A minibinder for a Fulvivirgaceae sigma-70 factor

The target was the RNA polymerase sigma-70 factor from Fulvivirgaceae: MIENRLIDNGRSMLMGEESPVDEVARIVDEEVLIRKTFEHDPQEGCELLFRKYYTILCSHAVRFVYSHDVAEDLVSEIFCKFWNDQIYASITTSYRAYLFKAVRYSAYNYVKWELSRRNKTVSPEEHLFDISSLKPEQALLYDELAHEINQIIDNLPNQCKRVFLLSRFENKKYKEIADELGISVKAVEAHISKALDILRRNLKSEDLLVWLILFGSMQ

The starting binder was: DEWKEKYEELEKLILNPENTSRDEIWKAMKEFYEAYKKYLEEKYGPGSLLAGNPFFYILYILFGQ

Folding the sequences together gives this model.
Amino acid sequence: MIENRLIDNGRSMLMGEESPVDEVARIVDEEVLIRKTFEHDPQEGCELLFRKYYTILCSHAVRFVYSHDVAEDLVSEIFCKFWNDQIYASITTSYRAYLFKAVRYSAYNYVKWELSRRNKTVSPEEHLFDISSLKPEQALLYDELAHEINQIIDNLPNQCKRVFLLSRFENKKYKEIADELGISVKAVEAHISKALDILRRNLKSEDLLVWLILFGSMQ
Amino acid sequence: DEWKEKYEELEKLILNPENTSRDEIWKAMKEFYEAYKKYLEEKYGPGSLLAGNPFFYILYILFGQ
């Protein structure tokens, strides 16, 4: 019995590469297991959840706070509140989703607070923003966001890209674009609509969070 | 402070993507863009929003006319 399970278990681990479909099924199975564990013993549920997600959540938080110590503090506080306030009892859909949401809120609030504390008074005469005035962490986040947006624009279909660039970077009105390209105003509108749809579909939630952090830091 | 209210609404949606549709986020972003654009034009005059504000300029790329 024991020796057969050890041999089979070891063999399975050596051969165990998961497909994307198998990974999704495993995550769903783990959510069911975690929920049943909470129904039986909330302390055991919290311990299982902590063992599963602590390191992943810290890695997620570090992307925004640029400090392992701060990330660990934020994630630890999330688990402390989860237990102390019995938040596990109010989770109706996904423990994983709740925890990642909590990290996003905590990281955002931390960075907003940290930047606000450092920035006392901004001179009204400096209403033009210069990227060279950004702190190193802000400059990295801005460069990543700008690169992502530029990649999406560069991959637009040729006519859509041309119309979009004339509108956004040369500030031409749709009638001016139509005249310049020899197409109807309605065609210009269609090209802009298509370009914006592509941008909407390709900008990720993380890109929007980065924008939110950057804008909030300058206010 | 109309733009601050729109920013706070947008903030809640972006921080909670699992309970928020992309249409809701884009609508809130457009509303914030229009409110902040109005604020900047009242404070600094027409055209100021294009004068090198990189974070708002990103919204102009997305929602400008």

All structures here were computed, and every verdict on binding came from scoring those predicted interfaces, with nothing measured.

The first step made the binder swaps D23T and W26D, and the result was superior to the start by the score. Both sat on helix 2, where Asp23 had formed a salt bridge with target Arg200 and Trp26 had rested against target Arg200 and Leu203. Thr23 made no lasting contact, and Asp26 only grazed the arginine. However, binder Leu62 and Phe63 now engaged Arg200, through a backbone hydrogen bond and packing respectively. Binder Ile14 also gained a backbone hydrogen bond to target Arg104, while binder Tyr60 lost its bond to target Asn171. The pair may have freed Arg200 to meet helix 3, though neither swap was tested alone. This design became the current lead.

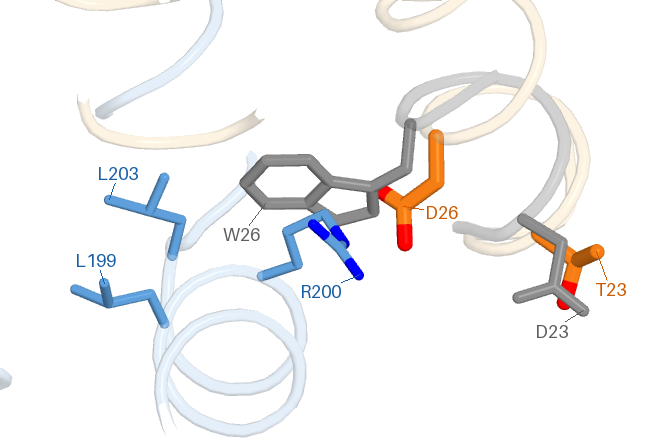
W26D and D23T beside target Leu199, Arg200 and Leu203, with old side chains in gray, new ones in orange and target residues in blue. These views use one predicted model apiece and draw its polar contacts as dashes; the discussion ignores those that don't recur across predictions.

Next came F55A and G64A, which together proved superior to the current lead by the score. Phe55, on binder helix 3, had spread across target Phe129, Leu134, Tyr142, Leu214, Phe215 and Met218. Ala55 kept the backbone hydrogen bond to target Trp211 and tucked against Trp211, Leu214 and Phe215, while neighboring binder Pro54 picked up Leu134 and Tyr142. Ala64 retained the glycine's backbone bond to target Arg168. Farther off, binder Ile25 reached target Leu208, and contacts with target Ala97, Lys101 and Arg104 were trimmed. A smaller residue 55 may have let the helix settle closer, or alanine may have steadied the tail. Both swaps were carried forward.

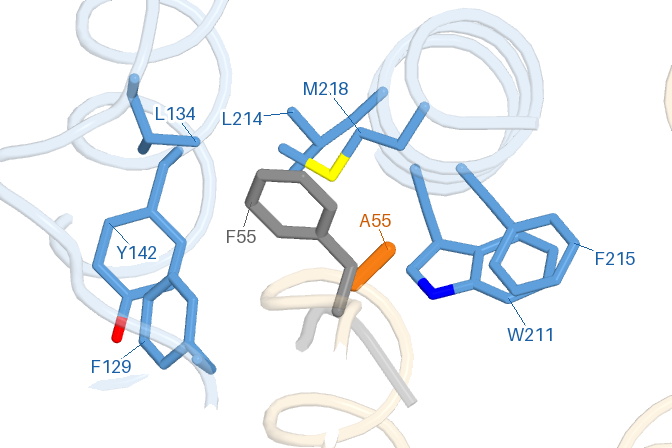
F55A among target Phe129, Leu134, Tyr142, Trp211, Leu214, Phe215 and Met218.

With Y7I and P54W, the design was far inferior by the score and could not be placed reliably on the target. In the current lead, Tyr7 on helix 1 hydrogen-bonded to target Tyr108 and lay against Trp211, Leu212 and Phe215. Pro54, at the start of helix 3, fitted among target Phe129, Leu134, Tyr142 and Met218. Isoleucine lacked the hydroxyl and tryptophan was much bulkier than proline, so either could have been responsible.

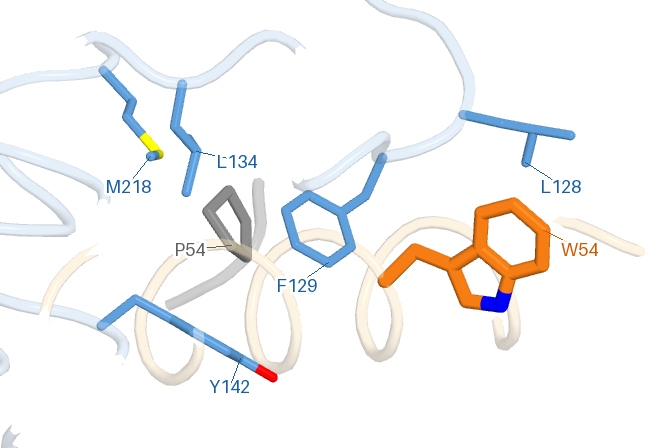
P54W laid onto the current lead's pose, with target Phe129, Leu134, Tyr142 and Met218.

The helix 3 swaps I58T and L59R were far inferior by the score, leaving no dependable model of the complex. Binder Ile58 had touched target Tyr142, Leu145 and Trp211, and binder Leu59 had leaned on the same tryptophan. A hydroxyl and a positive charge were probably costly to bury against such a hydrophobic surface.

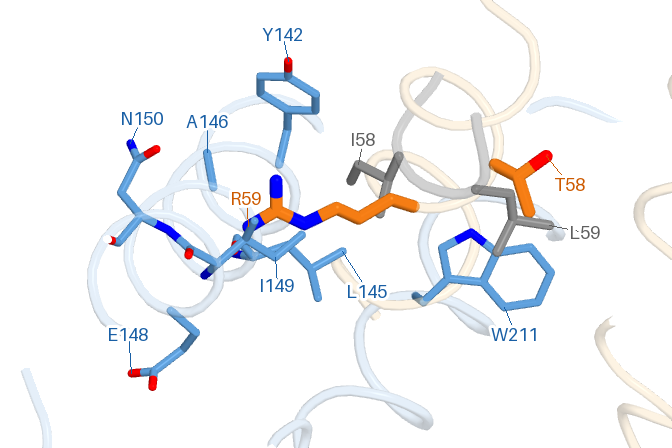
I58T and L59R superimposed on the current lead's pose, near target Tyr142, Leu145, Ile149 and Trp211.

Pairing P54M with A64G gave a design far inferior by the score, whose position on the target was uncertain. Glycine at binder position 64 had made the backbone bond to target Arg168 in earlier designs, so suspicion fell more on the loss of Pro54. Methionine was hydrophobic too, which suggested that the patch around target Phe129 and Tyr142 favored proline's compact, rigid ring.

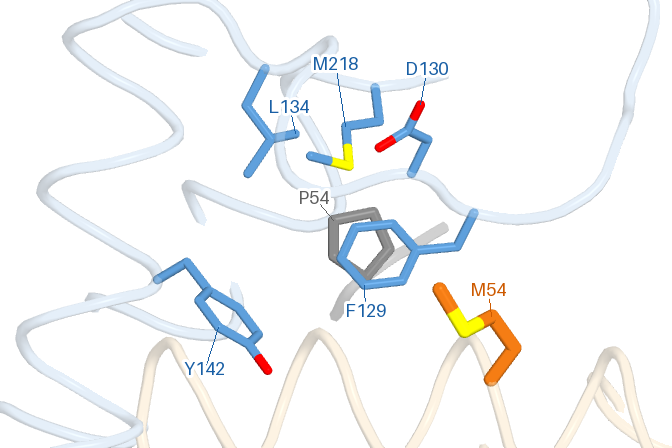
P54M laid onto the current lead's pose, beside target Phe129, Leu134, Tyr142 and Met218.

K43Q and A55P left the score essentially level. Binder position 43, on helix 2, had no stable contact with either side chain. Pro55 preserved the alanine's contacts, including the backbone bond to target Trp211, and added target Met218. The binder loop after helix 1 regained packing with target Ala97 and Lys101, but binder Glu11 lost its salt bridge to target Lys112 and binder Asn53 left target Phe215. Proline was probably tolerated because it sat in the first turn of the helix. Neither swap was kept.

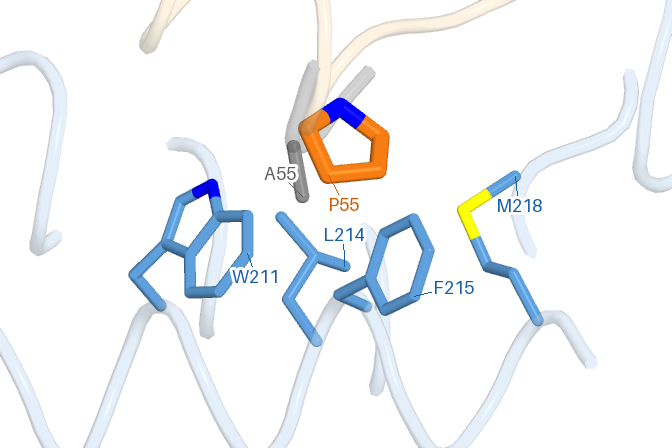
A55P against target Trp211, Leu214, Phe215 and Met218.

The step combining E18L and L59K was far inferior by the score and yielded no trustworthy placement. Binder Glu18, in the loop after helix 1, had formed a salt bridge with target Arg104, which leucine could not supply. Lysine, like arginine before it, put a charge where binder Leu59 had covered target Trp211. Both results fitted a need for a nonpolar residue there, although each involved a second swap.

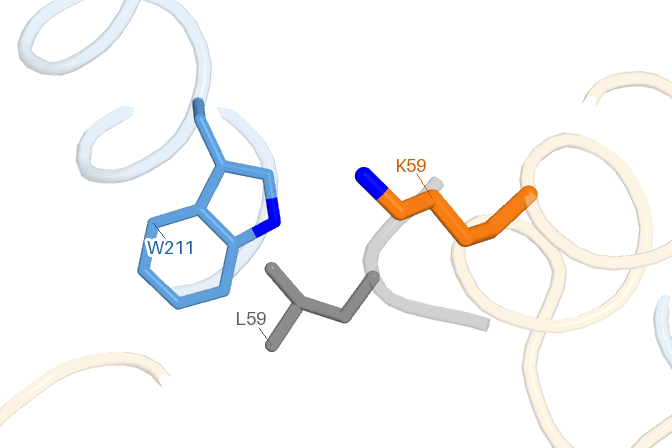
L59K superimposed on the current lead's pose, next to target Trp211.

After L10E and P54R, the design was far inferior by the score, and its docking was too uncertain to read new contacts from. Leu10 had been helix 1's own nonpolar contact with target Trp211, alongside binder Tyr7, and Pro54 had occupied the patch by target Leu134 and Tyr142. Each swap brought a charge to a hydrophobic contact, a plausible cause in either case.

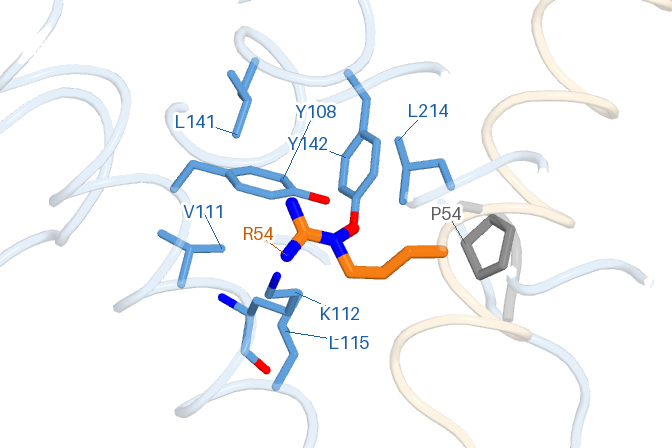
P54R shown with target Tyr108, Val111, Lys112, Leu115, Leu141, Tyr142 and Leu214.

R22F with A55M scored about the same as the current lead. Arg22, on binder helix 2, had hydrogen-bonded to the backbone of target Arg200 and Leu203, whereas Phe22 lay against Arg200 and Arg201. Met55 held the alanine's contacts and extended to target Tyr142 and Met218. Among other changes, binder Asp26 gained a salt bridge to Arg200, while binder Pro54 lost target Leu134 and binder Ile58 lost Tyr142. The longer residue 55 seemed to gain contacts at its neighbors' expense, and the current lead stayed.

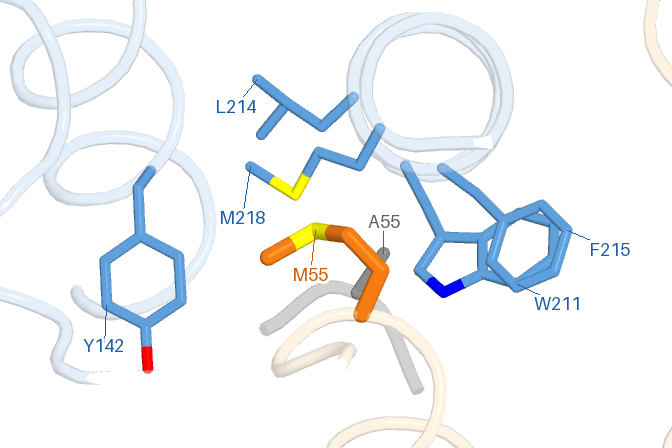
A55M among target Tyr142, Trp211, Leu214, Phe215 and Met218.

The swaps L15F and N53Q were far inferior by the score, and no credible arrangement of the two chains emerged. Leu15, at the end of binder helix 1, had nestled among target Tyr105, Tyr108 and Leu212. Asn53, in the loop before helix 3, had touched target Phe215 and Met218. Both replacements were chemically similar but larger, suggesting that at least one site was sensitive to shape.

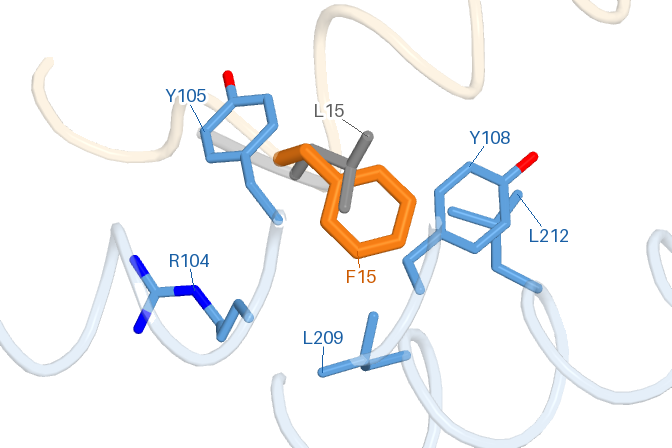
L15F laid onto the current lead's pose, near target Tyr105, Tyr108 and Leu212.

L50F and F63A made the design far inferior by the score, and the binder shifted on the target. Its loop residue Leu50 had only brushed target His127, Leu128 and Phe129, and Phe50 brushed Arg168 instead. Phe63 on helix 3 had lain against target Arg200, whereas Ala63 met Phe169. Binder Leu62 gained target Ile149, but binder Tyr7 lost its hydrogen bond to target Tyr108, and binder Glu11 lost both its packing there and its salt bridge to target Lys112. The Phe63 ring may have helped hold the orientation, though Phe50 could also have disturbed it.

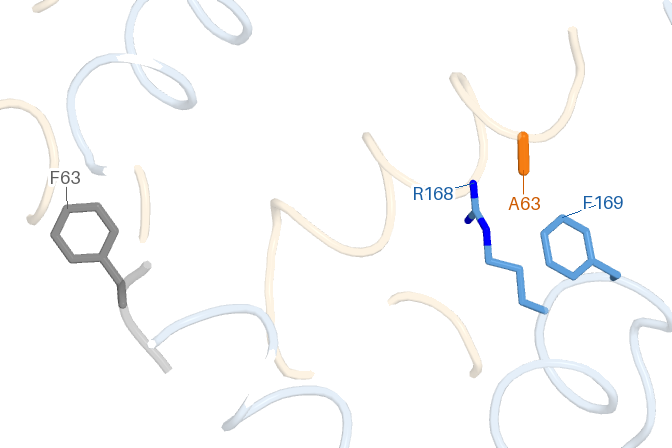
F63A near target Arg168 and Phe169, with the old binder laid onto the new pose.

Introducing L15V and I58S produced a result far inferior by the score. Binder Val15 no longer reached target Tyr105 or Tyr108 and only skimmed Leu209 and Leu212. Binder Ser58 likewise made only faint contact with target Leu145, Ile149 and Trp211. The bond from binder Tyr7 to Tyr108 also went, despite gains at target Leu199 and Gln219. Both shorter side chains probably left hydrophobic surface uncovered, in keeping with the earlier threonine at position 58.

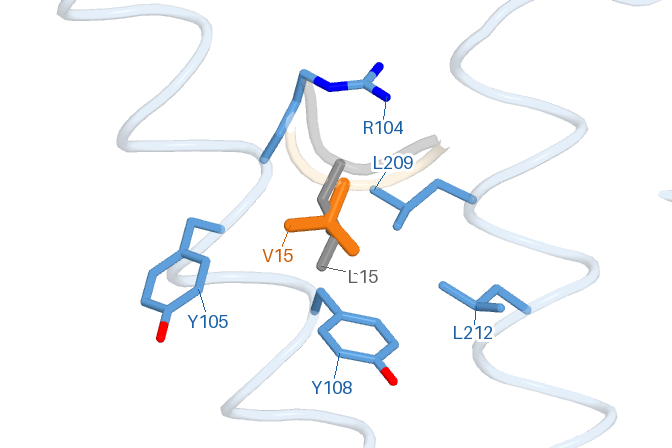
L15V with target Arg104, Tyr105, Tyr108, Leu209 and Leu212.

D26Y together with L62E was inferior by the score. Binder Tyr26 packed against target Arg200, which the aspartate had hardly reached. Glu62 on helix 3 kept the backbone bond to that arginine and added a salt bridge, while its packing moved from target Leu203 to Leu199. Alongside other rearrangements, binder Phe63 lost Arg200 and binder Gln65 lost its backbone bond to target Tyr174. The salt bridge may not have repaid the cost of a carboxylate among leucines, or Tyr26 may have competed with Phe63, as Trp26 perhaps had.

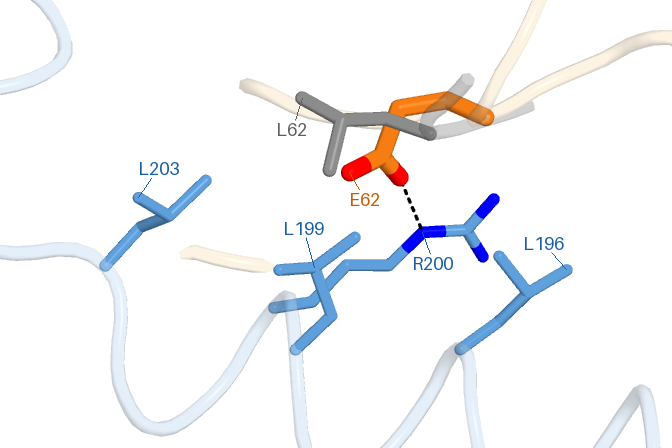
L62E beside target Leu196, Leu199, Arg200 and Leu203.

With E11Y and Y36K, the design was far inferior by the score and had no well-defined position. Glu11 on binder helix 1 had hydrogen-bonded to target Tyr108, touched Leu212 and paired with Lys112. Tyr36 on helix 2 had rested on target Phe215. A ring at position 11 might have crowded its site, while lysine at 36 exchanged an aromatic contact for a charge.

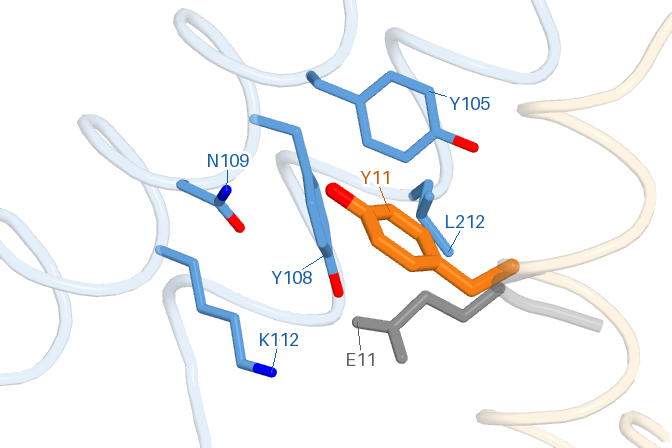
E11Y superimposed on the current lead's pose, near target Tyr108, Lys112 and Leu212.

E11K and A51P came out roughly even with the current lead by the score. Binder Lys11 still touched target Leu212 but gave up Tyr108 and the salt bridge to Lys112. In the binder loop, Pro51 lost the alanine's glancing contact with target His127, Leu128 and Phe129. Binder Tyr57 and Ile58 gained target Tyr142 and Ile149 respectively, as binder Ile14, Leu15 and Asn53 lost some packing. The contacts did not fully explain why a charge reversal was tolerated, but the salt bridge appeared dispensable. The swaps were not adopted.

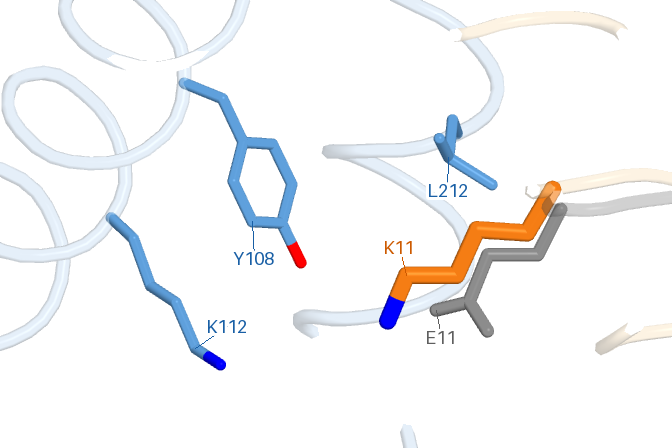
E11K beside target Tyr108, Lys112 and Leu212.

The combination of E18S and L62D was far inferior by the score, with no reliable binding mode. Serine removed the charge that paired binder position 18 with target Arg104, and aspartate replaced the leucine that lay on target Leu203. As with glutamate, an acid at binder position 62 may have suited that surface poorly, though the loss of Glu18 could have contributed.

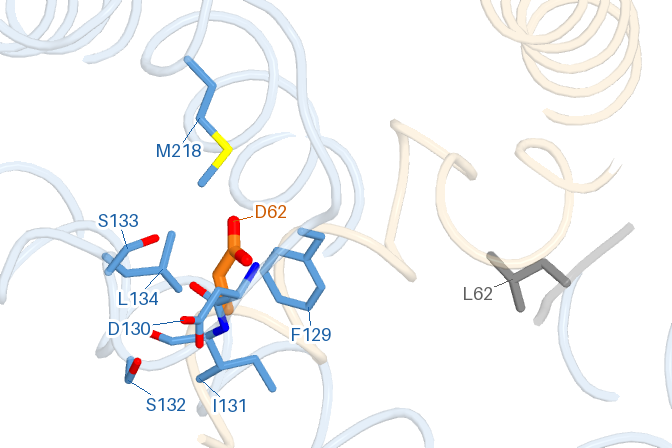
L62D laid onto the current lead's pose, shown with target Phe129 through Leu134 and Met218.

L50F with P54D was far inferior by the score, and the binder moved. Its Phe50 found no consistent partner, and Asp54 kept only a marginal touch on target Tyr142 out of the proline's whole patch. The disturbance reached the other helices, where Tyr7 lost its bond to target Tyr108, Leu15 left target Leu212 and Ile25 left target Leu208. A charge probably suited the patch poorly, although Phe50 had also been present in the earlier shifted design.

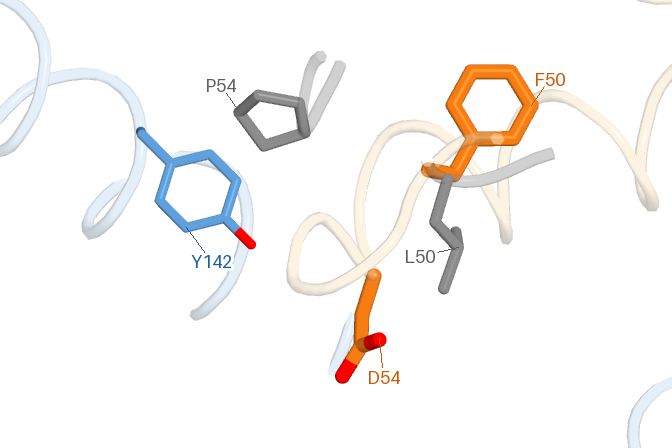
P54D and L50F with target Tyr142, the old binder laid onto the new pose.

The best design overall was the one from the second step, carrying D23T, W26D, F55A and G64A. It was far superior to the start by the score, and its interface was predicted with confidence. Its sequence was: DEWKEKYEELEKLILNPENTSRTEIDKAMKEFYEAYKKYLEEKYGPGSLLAGNPAFYILYILFAQ

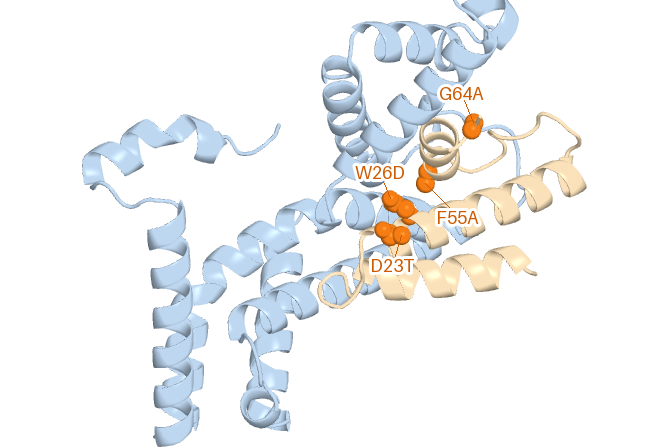
The whole final complex, with the target in pale blue, the binder in pale orange and side chains that differ from the start as orange spheres.

The predictions favored a binder that covered the target's hydrophobic helix from Leu208 to Phe215, especially Trp211. That cover came from aromatic Trp3, Tyr7, Phe32 and Tyr36 and aliphatic Leu10, Ile14, Leu15, Ile25, Met29, Ile58 and Leu59, with Tyr7 also hydrogen-bonding to target Tyr108. They favored proline at binder position 54, facing target Phe129, Leu134, Tyr142 and Met218, and alanine sufficed at 55, where proline and methionine were also tolerated. At the other end of helix 3, they favored nonpolar Leu62 and Phe63 by target Leu203 and Arg200, with Ile61 against target Phe164 and Phe169 and nearby backbone bonds to Arg168 and Tyr174.

Because swaps came in pairs, preferences at single positions remained inferences. On that footing, the predictions argued against replacing binder Pro54, resizing Leu15, putting polar or charged side chains at 10, 58, 59 or 62, and removing the rings at 7, 36 or 63. Both designs lacking Glu18 also fared poorly, whereas the polar contacts of Glu11 and Arg22 could be traded away. Predicted binding seemed to depend most on nonpolar side chains of a size that fitted the target's surface.